The target is a bacterial DUF4258 domain-containing protein.

Target sequence: MVDIETIQKRVQDGNYLVKSHAIIHALKEGFERQHIIEAVLNGKIIEEYPDSERVLICGNAILAKDVDIYLHVVCEYADPVYIEFVTAYIPDEIEWEKPPFKRRKR

Starting antibody Fv, heavy (HC) and light (LC) chains, each numbered sequentially: VH: QVQLQQSGAELVKPGASVKLSCKASGYSFLSHPMQWVKQRPGQGLEWIGEIYPINRGTNYNQKFKGKATLTVDTSSSTAYMQLSSLTSEDSAVYYCANEYKLNTYWGQGTTLTVSS VL: DVVMTQTPLSLPVSLGDQASISCRSSQSLVVENGVSYLHWYLQKPGQSPKLLIYKVSNRASGVPDRFSGSGSGTDFTLKISRVEAEDLGVYFCSQDSYVPVTFGGGTKLEIK

Predicted complex (target, then binder):
């Protein structure tokens, strides 16, 4: 089991990996690598996928003065040193509550 | 444990469309992108694109934009690839694959034959 | 797109020989923290590809230790220390550092 403090410590120490796949996706949605890092560093684990050694983190990122958003970041913790940012996205309001820490009931 | 079960062989006419499926089991479908790969004899392997089930985000090889459309049905843990405006160049084996715990698992492949 | 060039295209061997396969990329595969997403696959006749080596030098689960990978930057090598009959097939390198993912053209390992 991983906790948020362990993930955040690794990220603070520079022990993370981001493939171009995630960066390209982020740019399509209007945010960048720095916003992914920011959201993880202030975020919470909102879903766990232990079979896959991955978690979903929700955190806040500041895009510009007085403009901020919530991001979701899928993180892999399988490597003992590095956290891998698998993907990041702006949560849609149909599937997620406001703020987007919980899926809406159907 | 991880299994990717692909739909059966297809024989179709030029100009038609086809939708191939890949049913996943043995892992958390939402947390892993699904990859699609084309293999023609003599041309090796070509990456078509990927889809992230958690938000349905996609990345496509530019070569396949407009040709391939990737979707998922998360309730059935199934990924789909639609190929449109088929030509003989689309005749190939198509694989789905995923990356899981520092490994790659592949479906058995679906053979598509486009014949006039 | 990153072009992946494999040599040789065909590699005839006797059982028990060492085999060496080269893969060269058109640009460095090194991304942040020194990691290169360079992978090796084996595809046996009538089968799907199977991962052998990931991130240059790490053996996938269940892969015998006679397989080893090395290299950096743009030049990568797969070695098989003692070829066995089950090792015959087509070997592919791939890079996943950049989109689109690209593959080498393959190397057929076959009996002399």
């Amino acid at each position: 089991m991983v906790d948020i403090e362990t993930i955040q410590k690794r990220v603070q120490d520079g022990n993370y990996l981001v493939k171009s796949h995630a960066i390209i996706h982020a740019l399509k949605e209007g945010f960048e690598r720095q916003h992914i890092i920011e959201a993880v560093l202030n975020g919470k684990i909102i879903e766990e996928y232990p079979d896959s050694e991955r978690v979903l983190i929700c955190g806040n990122a500041i895009l510009a003065k007085d403009v901020d958003i919530y991001l979701h970041v899928v993180c892999e913790y399988a490597d003992p040193v590095y956290i891998e940012f698998v993907t990041a996205y702006i949560p849609d309001e149909i599937e997620w509550e406001k703020p987007p820490f919980k899926r809406r009931k159907r | 444990q991880v299994q990717l079960q692909q739909s059966g062989a297809e024989l179709v006419k030029p100009g038609a469309s086809v939708k191939l499926s890949c049913k996943a089991s043995g892992y958390s479908f939402l947390s892993h992108p699904m990859q699609w790969v084309k293999q023609r004899p003599g041309q090796g392997l070509e990456w078509i694109g990927e889809i992230y089930p958690i938000n349905r985000g996609t990345n496509y090889n530019q070569k396949f934009k407009g040709k391939a459309t990737l979707t998922v049905d998360t309730s059935s843990s199934t990924a789909y690839m639609q190929l449109s405006s088929l030509t003989s160049e689309d005749s190939a084996v198509y694989y789905c694959a995923n990356e899981y715990k520092l490994n790659t698992y592949w479906g058995q492949g679906t053979t598509l034959t486009v014949s006039s | 797109d990153v072009v992946m060039t494999q040599t040789p295209l065909s590699l005839p061997v006797s059982l028990g020989d060492q085999a060496s396969i080269s893969c060269r990329s058109s640009q460095s595969l090194v991304v942040e923290n020194g990691v290169s997403y360079l992978h090796w696959y084996l595809q046996k006749p009538g089968q799907s590809p199977k991962l052998l080596i990931y991130k240059v030098s790490n053996r996938a689960s269940g892969v015998p230790d006679r397989f080893s990978g090395s290299g950096s930057g743009t030049d990568f090598t797969l070695k098989i220390s003692r070829v066995e009959a089950e090792d015959l097939g087509v070997y592919f390198c791939s890079q996943d550092s950049y989109v689109p993912v690209t593959f080498g053209g393959g190397t057929k390992l076959e009996i002399k």

Every structure and binding effect here comes from computation, not measurement.

The first candidate combines HC p.Tyr52Arg, HC p.Gly57Pro and LC p.Asp96Phe. HC Tyr52 rests on the target's Val86 and Thr87 (residues without a chain label are always the target's), HC Gly57 grazes His25, and LC Asp96 forms a salt bridge with Lys19 and a hydrogen bond with His21. Predicted binding after these substitutions is much weaker. The model finds no reliable pose, and no single change can be blamed.

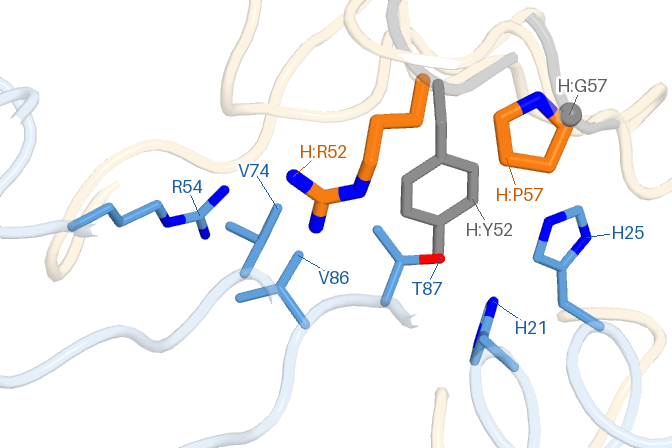
HC p.Tyr52Arg and HC p.Gly57Pro overlaid on the earlier pose near His25, Val86 and Thr87, with old side chains gray, new ones orange and target residues blue. Throughout, dashed lines are the polar contacts of just the one model drawn; a bond that most other predictions lack is treated as absent in the text.

Next come HC p.Ser28Asp, LC p.Tyr37Lys and LC p.Asp96Asn. HC Ser28 lies against Tyr49, while both LC residues meet Lys19. For this variant, predicted affinity declines sharply. Again no trustworthy pose emerges, perhaps because Lys19 loses an acidic partner and gains a positive neighbor.

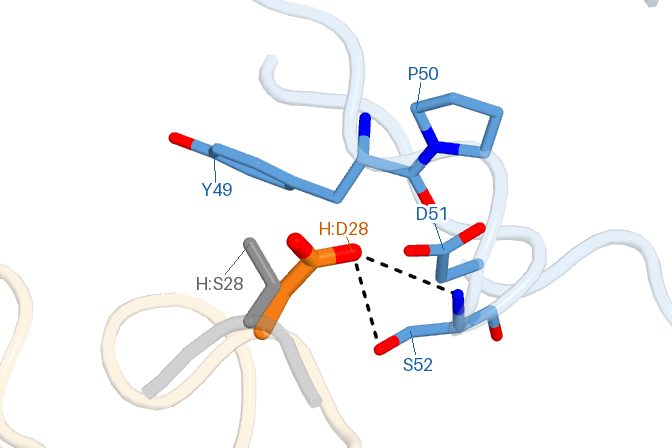
HC p.Ser28Asp near Tyr49, Pro50, Asp51 and Ser52.

LC p.Asp96Ala changes only the CDR-L3 partner of Lys19 and His21. The modelled bond with the target is far weaker than in the starting design, and the pose is uncertain. All three replacements remove this carboxylate, suggesting that it anchors the interface.

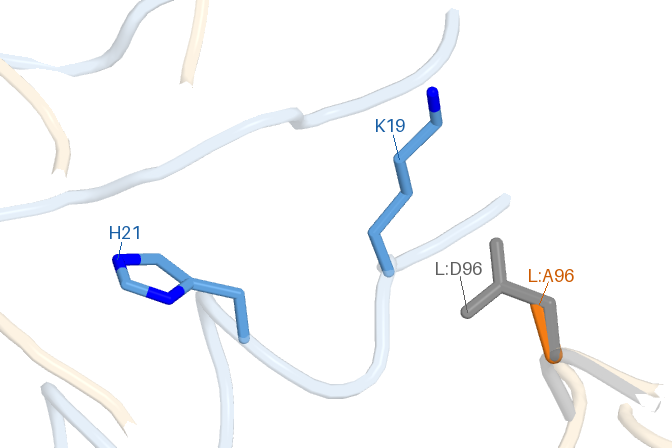
LC p.Asp96Ala beside Lys19 and His21.

The next candidate carries HC p.His32Ser, p.Tyr52Phe and p.Asn55Asp. HC His32 hydrogen-bonds to Ser52 and Arg54, HC Tyr52 covers Val86 and Thr87, and HC Asn55 meets His25 and Tyr89. When these are introduced, predicted binding improves greatly, making this the best design so far.

HC Phe52 stays on Thr87, and HC Asp55 keeps both contacts despite the like charge of nearby Glu29. The smaller HC Ser32 barely reaches Arg54, possibly freeing it for a new salt bridge with HC Glu99. LC Lys55 also pairs with Glu84. The credit belongs to the set.

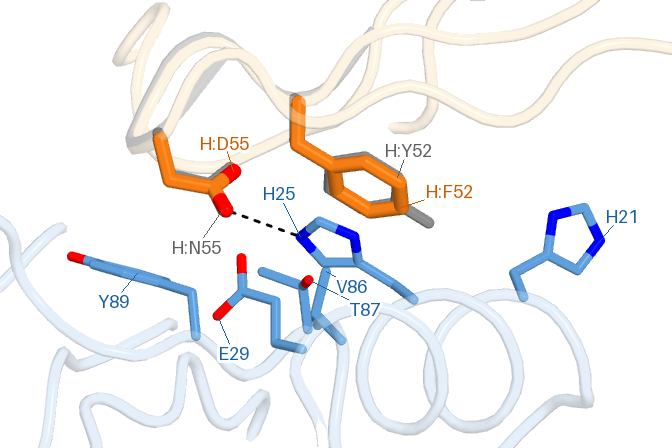
HC p.Asn55Asp and p.Tyr52Phe near His25, Glu29, Val86, Thr87 and Tyr89.

HC p.Tyr27Phe, HC p.Gly57Ala and LC p.Tyr98Arg alter residues that only brush Asp51, His25 and Ser20, respectively. Computed binding is about the same, and they are not kept. HC Ala57 settles against His25, but the other two remain peripheral, which may explain their tolerance.

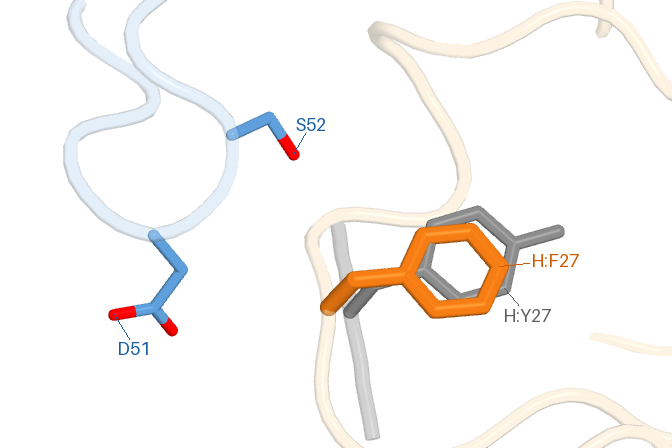
HC p.Tyr27Phe near Asp51 and Ser52.

HC p.Phe52Leu, p.Glu99Gln and p.Tyr100Arg follow. HC Phe52 touches Thr87, while in CDR-H3, HC Glu99 pairs with Lys19 and Arg54 and HC Tyr100 lies on Asp51 and Ser52. Predicted affinity drops steeply. HC Leu52 and HC Arg100 still reach the target, but neutral HC Gln99 offers only hydrogen bonds in place of salt bridges, a plausible part of the loss.

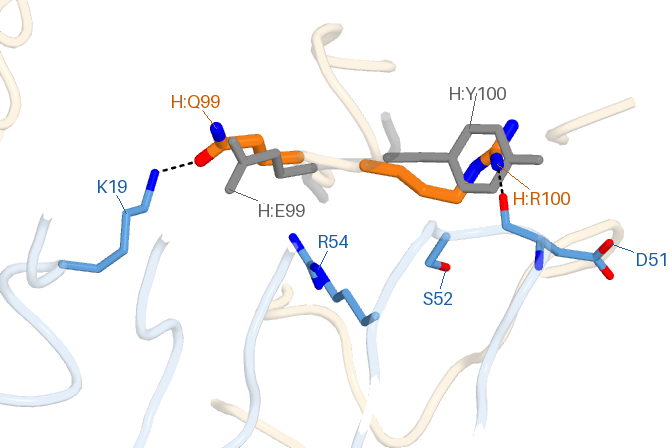
HC p.Glu99Gln and p.Tyr100Arg near Lys19, Asp51, Ser52 and Arg54.

HC p.Phe52Ile changes just the CDR-H2 ring on Thr87. The modelled bond is weaker than in the best design so far. Isoleucine still touches Thr87, but HC Ser28 and HC Ser31 lose hydrogen bonds to Asp51 and Ser52. A flat ring may seat the binder better than a branched chain.

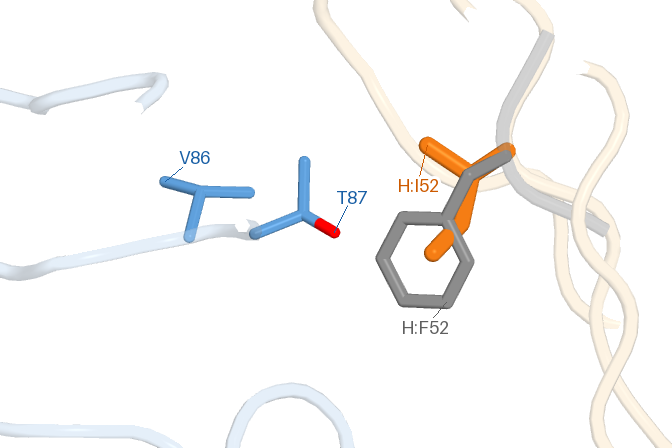
HC p.Phe52Ile beside Val86 and Thr87.

HC p.Ser31Pro replaces a CDR-H1 serine that nestles against Tyr49 and Arg54 and hydrogen-bonds to Ser52. With it, predicted binding improves, and this becomes the best design so far. Proline gives up the Ser52 bond but keeps the packing and a backbone hydrogen bond to Arg54, while HC Pro33 now touches Val86. Its ring probably stiffens the loop in a useful shape.

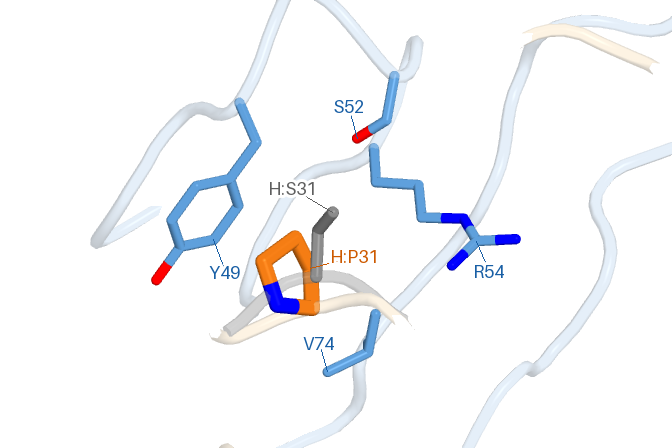
HC p.Ser31Pro among Tyr49, Ser52, Arg54 and Val74.

Next are HC p.Ser28Leu, HC p.Tyr100Trp and LC p.Tyr37Phe. The old residues touch Tyr49 and Asp51, Asp51 and Ser52, and Lys19 and Glu84, respectively. Predicted binding is essentially unchanged, so none is carried forward. HC Trp100 mirrors the tyrosine's contacts, while HC Leu28 and LC Phe37 trade hydroxyl hydrogen bonds for packing on Asp51 and Leu17, apparently an even exchange.

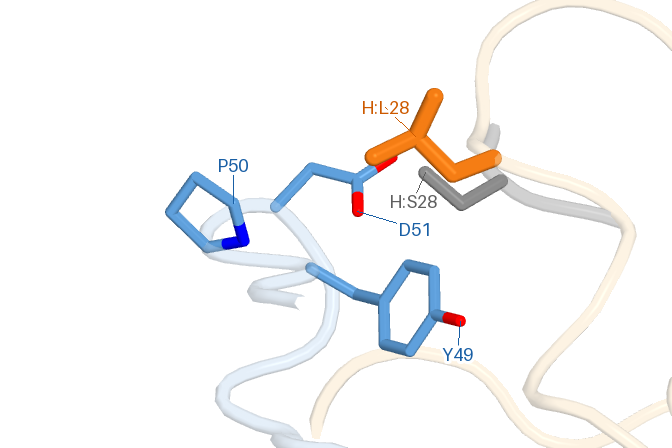
HC p.Ser28Leu near Tyr49, Pro50 and Asp51.

LC p.Ser97Thr alters a residue whose backbone hydrogen-bonds to Ser20. Computed affinity holds steady, and serine stays. Threonine keeps that link and adds one between the backbones, so the side chain probably matters little.

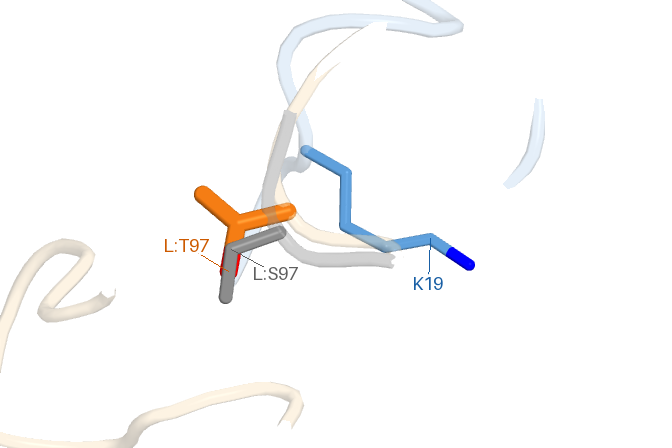
LC p.Ser97Thr near Lys19.

HC p.Leu102Phe, LC p.Asn33Ser and LC p.Val99Tyr come together. HC Leu102 touches Ala78, LC Asn33 bonds to the Tyr16 backbone, and LC Val99 sits against His21 and Ile24. The modelled bond is weaker than in the best design so far. HC Phe102 stays on Ala78, but LC Ser33 loses the Tyr16 bond. LC Tyr99 hydrogen-bonds to His21 while LC Asp96 loses its Lys19 salt bridge, so the larger ring may crowd that anchor.

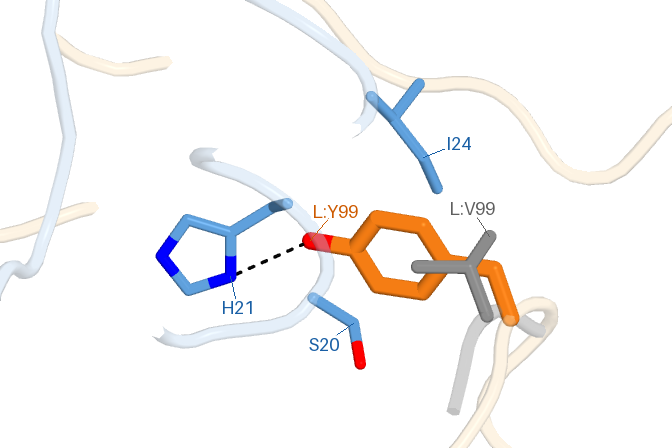
LC p.Val99Tyr beside Ser20, His21 and Ile24.

The next candidate has HC p.Ser32Tyr, p.Pro33Glu and p.Tyr100Val. HC Ser32 now hydrogen-bonds to Arg54, HC Pro33 touches Val86, and HC Tyr100 lies on Asp51 and Ser52. With these introduced, predicted binding improves, and the candidate takes over as the best design so far.

HC Tyr32 leans on Arg54 and bonds to the Glu53 backbone, HC Glu33 forms a salt bridge with Arg54, and HC Val100 makes no lasting contact. The new charge pair is an appealing explanation, though it is not tested alone.

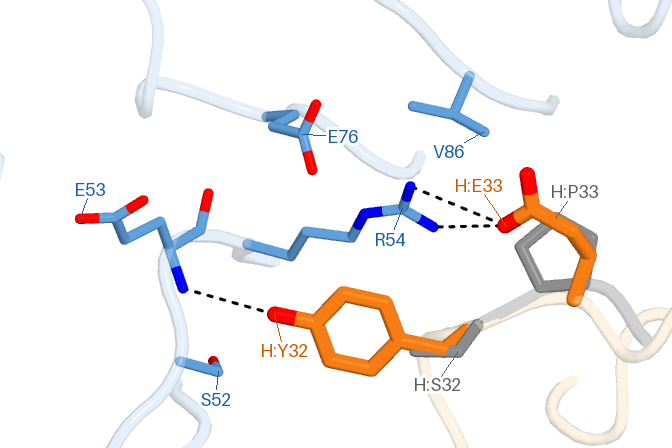
HC p.Ser32Tyr and p.Pro33Glu near Ser52, Glu53, Arg54, Glu76 and Val86.

HC p.Pro31Leu, HC p.Leu102Trp and LC p.Tyr37Ser replace residues resting on Tyr49 and Arg54, on Ala78, and on Lys19, respectively. Predicted binding afterward is much weaker. The pose shifts, HC Leu31 stops packing on Arg54, the other two lose steady contact, and the HC Glu33 salt bridge breaks. The new shapes seem to fit poorly as a group.

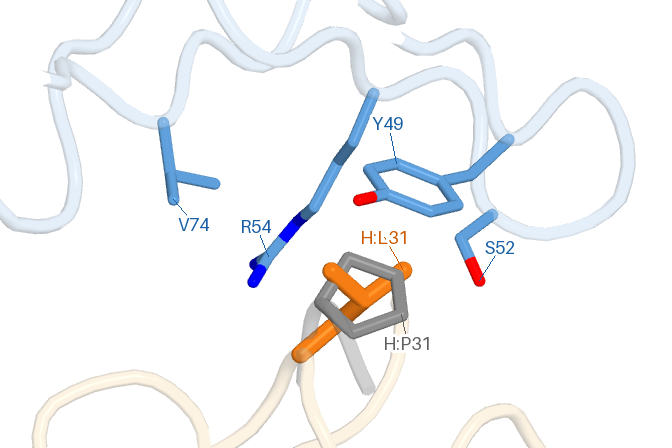
HC p.Pro31Leu among Tyr49, Ser52, Arg54 and Val74.

HC p.Tyr32Ala removes the ring that meets Arg54 and Glu53. Computed affinity holds steady, and tyrosine is retained. Alanine hardly reaches Arg54, but HC Ser28 regains hydrogen bonds to Asp51, and HC Glu99 replaces LC Asp96 as Lys19's salt-bridge partner. The tyrosine therefore seems unlikely to explain the earlier gain by itself.

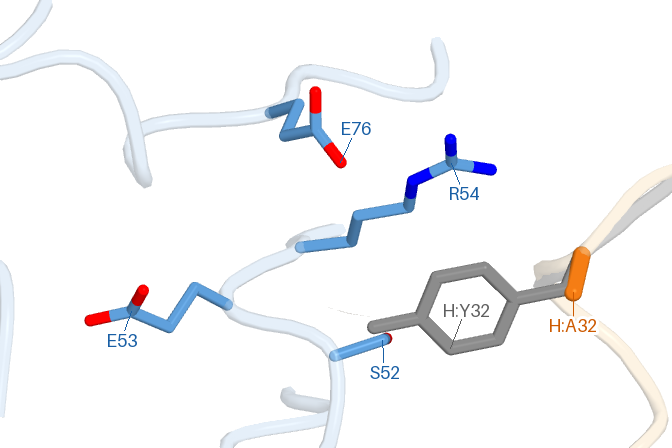
HC p.Tyr32Ala near Ser52, Glu53, Arg54 and Glu76.

HC p.Tyr32Ile changes that same ring, alongside HC p.Arg56Phe and LC p.Lys55Arg. HC Arg56 pairs with Glu95, and LC Lys55 with Asp79 and Glu84. The modelled bond is about as strong as in the best design so far, which stays. HC Ile32 packs on Ser52 and Arg54, LC Arg55 keeps the Asp79 pairing, and HC Phe56 loses contact. The Glu95 salt bridge appears dispensable.

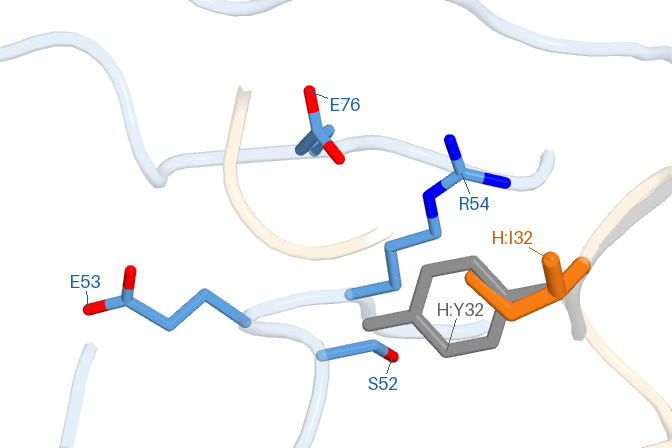
HC p.Tyr32Ile near Ser52, Glu53, Arg54 and Glu76.

HC p.Pro31Asp puts an acid in place of the ring against Tyr49 and Arg54. When it is introduced, predicted binding declines sharply. Aspartate keeps the backbone bond to Arg54 but, like leucine, loses the packing, and it forms no salt bridge. Fit seems to matter more than charge here.

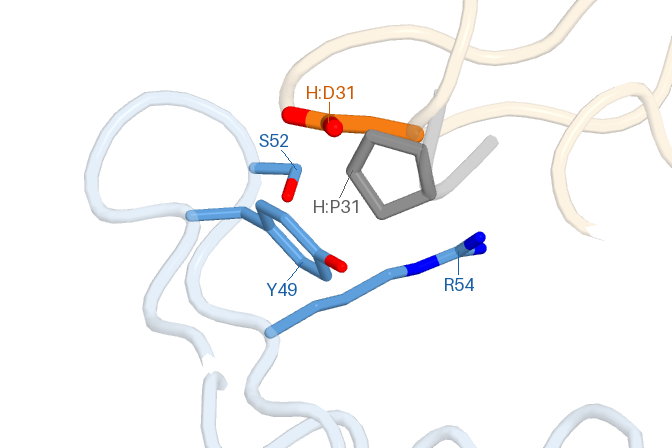
HC p.Pro31Asp near Tyr49, Ser52 and Arg54.

The best design overall carries HC p.Ser31Pro, p.His32Tyr, p.Pro33Glu, p.Tyr52Phe, p.Asn55Asp and p.Tyr100Val, with the LC unchanged. It has a confidently modelled interface and is predicted to bind far better than the start.

Final sequence: VH: QVQLQQSGAELVKPGASVKLSCKASGYSFLPYEMQWVKQRPGQGLEWIGEIFPIDRGTNYNQKFKGKATLTVDTSSSTAYMQLSSLTSEDSAVYYCANEVKLNTYWGQGTTLTVSS VL: DVVMTQTPLSLPVSLGDQASISCRSSQSLVVENGVSYLHWYLQKPGQSPKLLIYKVSNRASGVPDRFSGSGSGTDFTLKISRVEAEDLGVYFCSQDSYVPVTFGGGTKLEIK

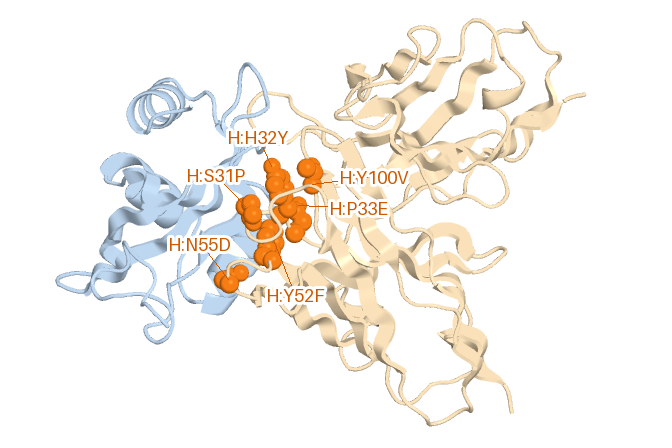
The final complex, with the target pale blue, the binder pale orange and side chains that differ from the start as orange spheres.

The predictions favor acidic partners for the target's Lys19 and Arg54: aspartate at LC 96 most clearly, with glutamates at HC 33 and HC 99 supported only by combined substitutions. They also favor proline at HC 31 against Tyr49 and Arg54, and an aromatic ring at HC 52 over Val86 and Thr87. The best design keeps HC Ile54 on the hydrophobic patch of Leu56, Val74 and Tyr89, HC Asp55 at His25, and compact LC Val99 by His21 and Ile24.

HC 32 and LC 97 look more forgiving. The changes to avoid, by these predictions, are removing the charge at LC 96, putting aspartate or perhaps leucine at HC 31, and trading the HC 52 ring for a branched side chain.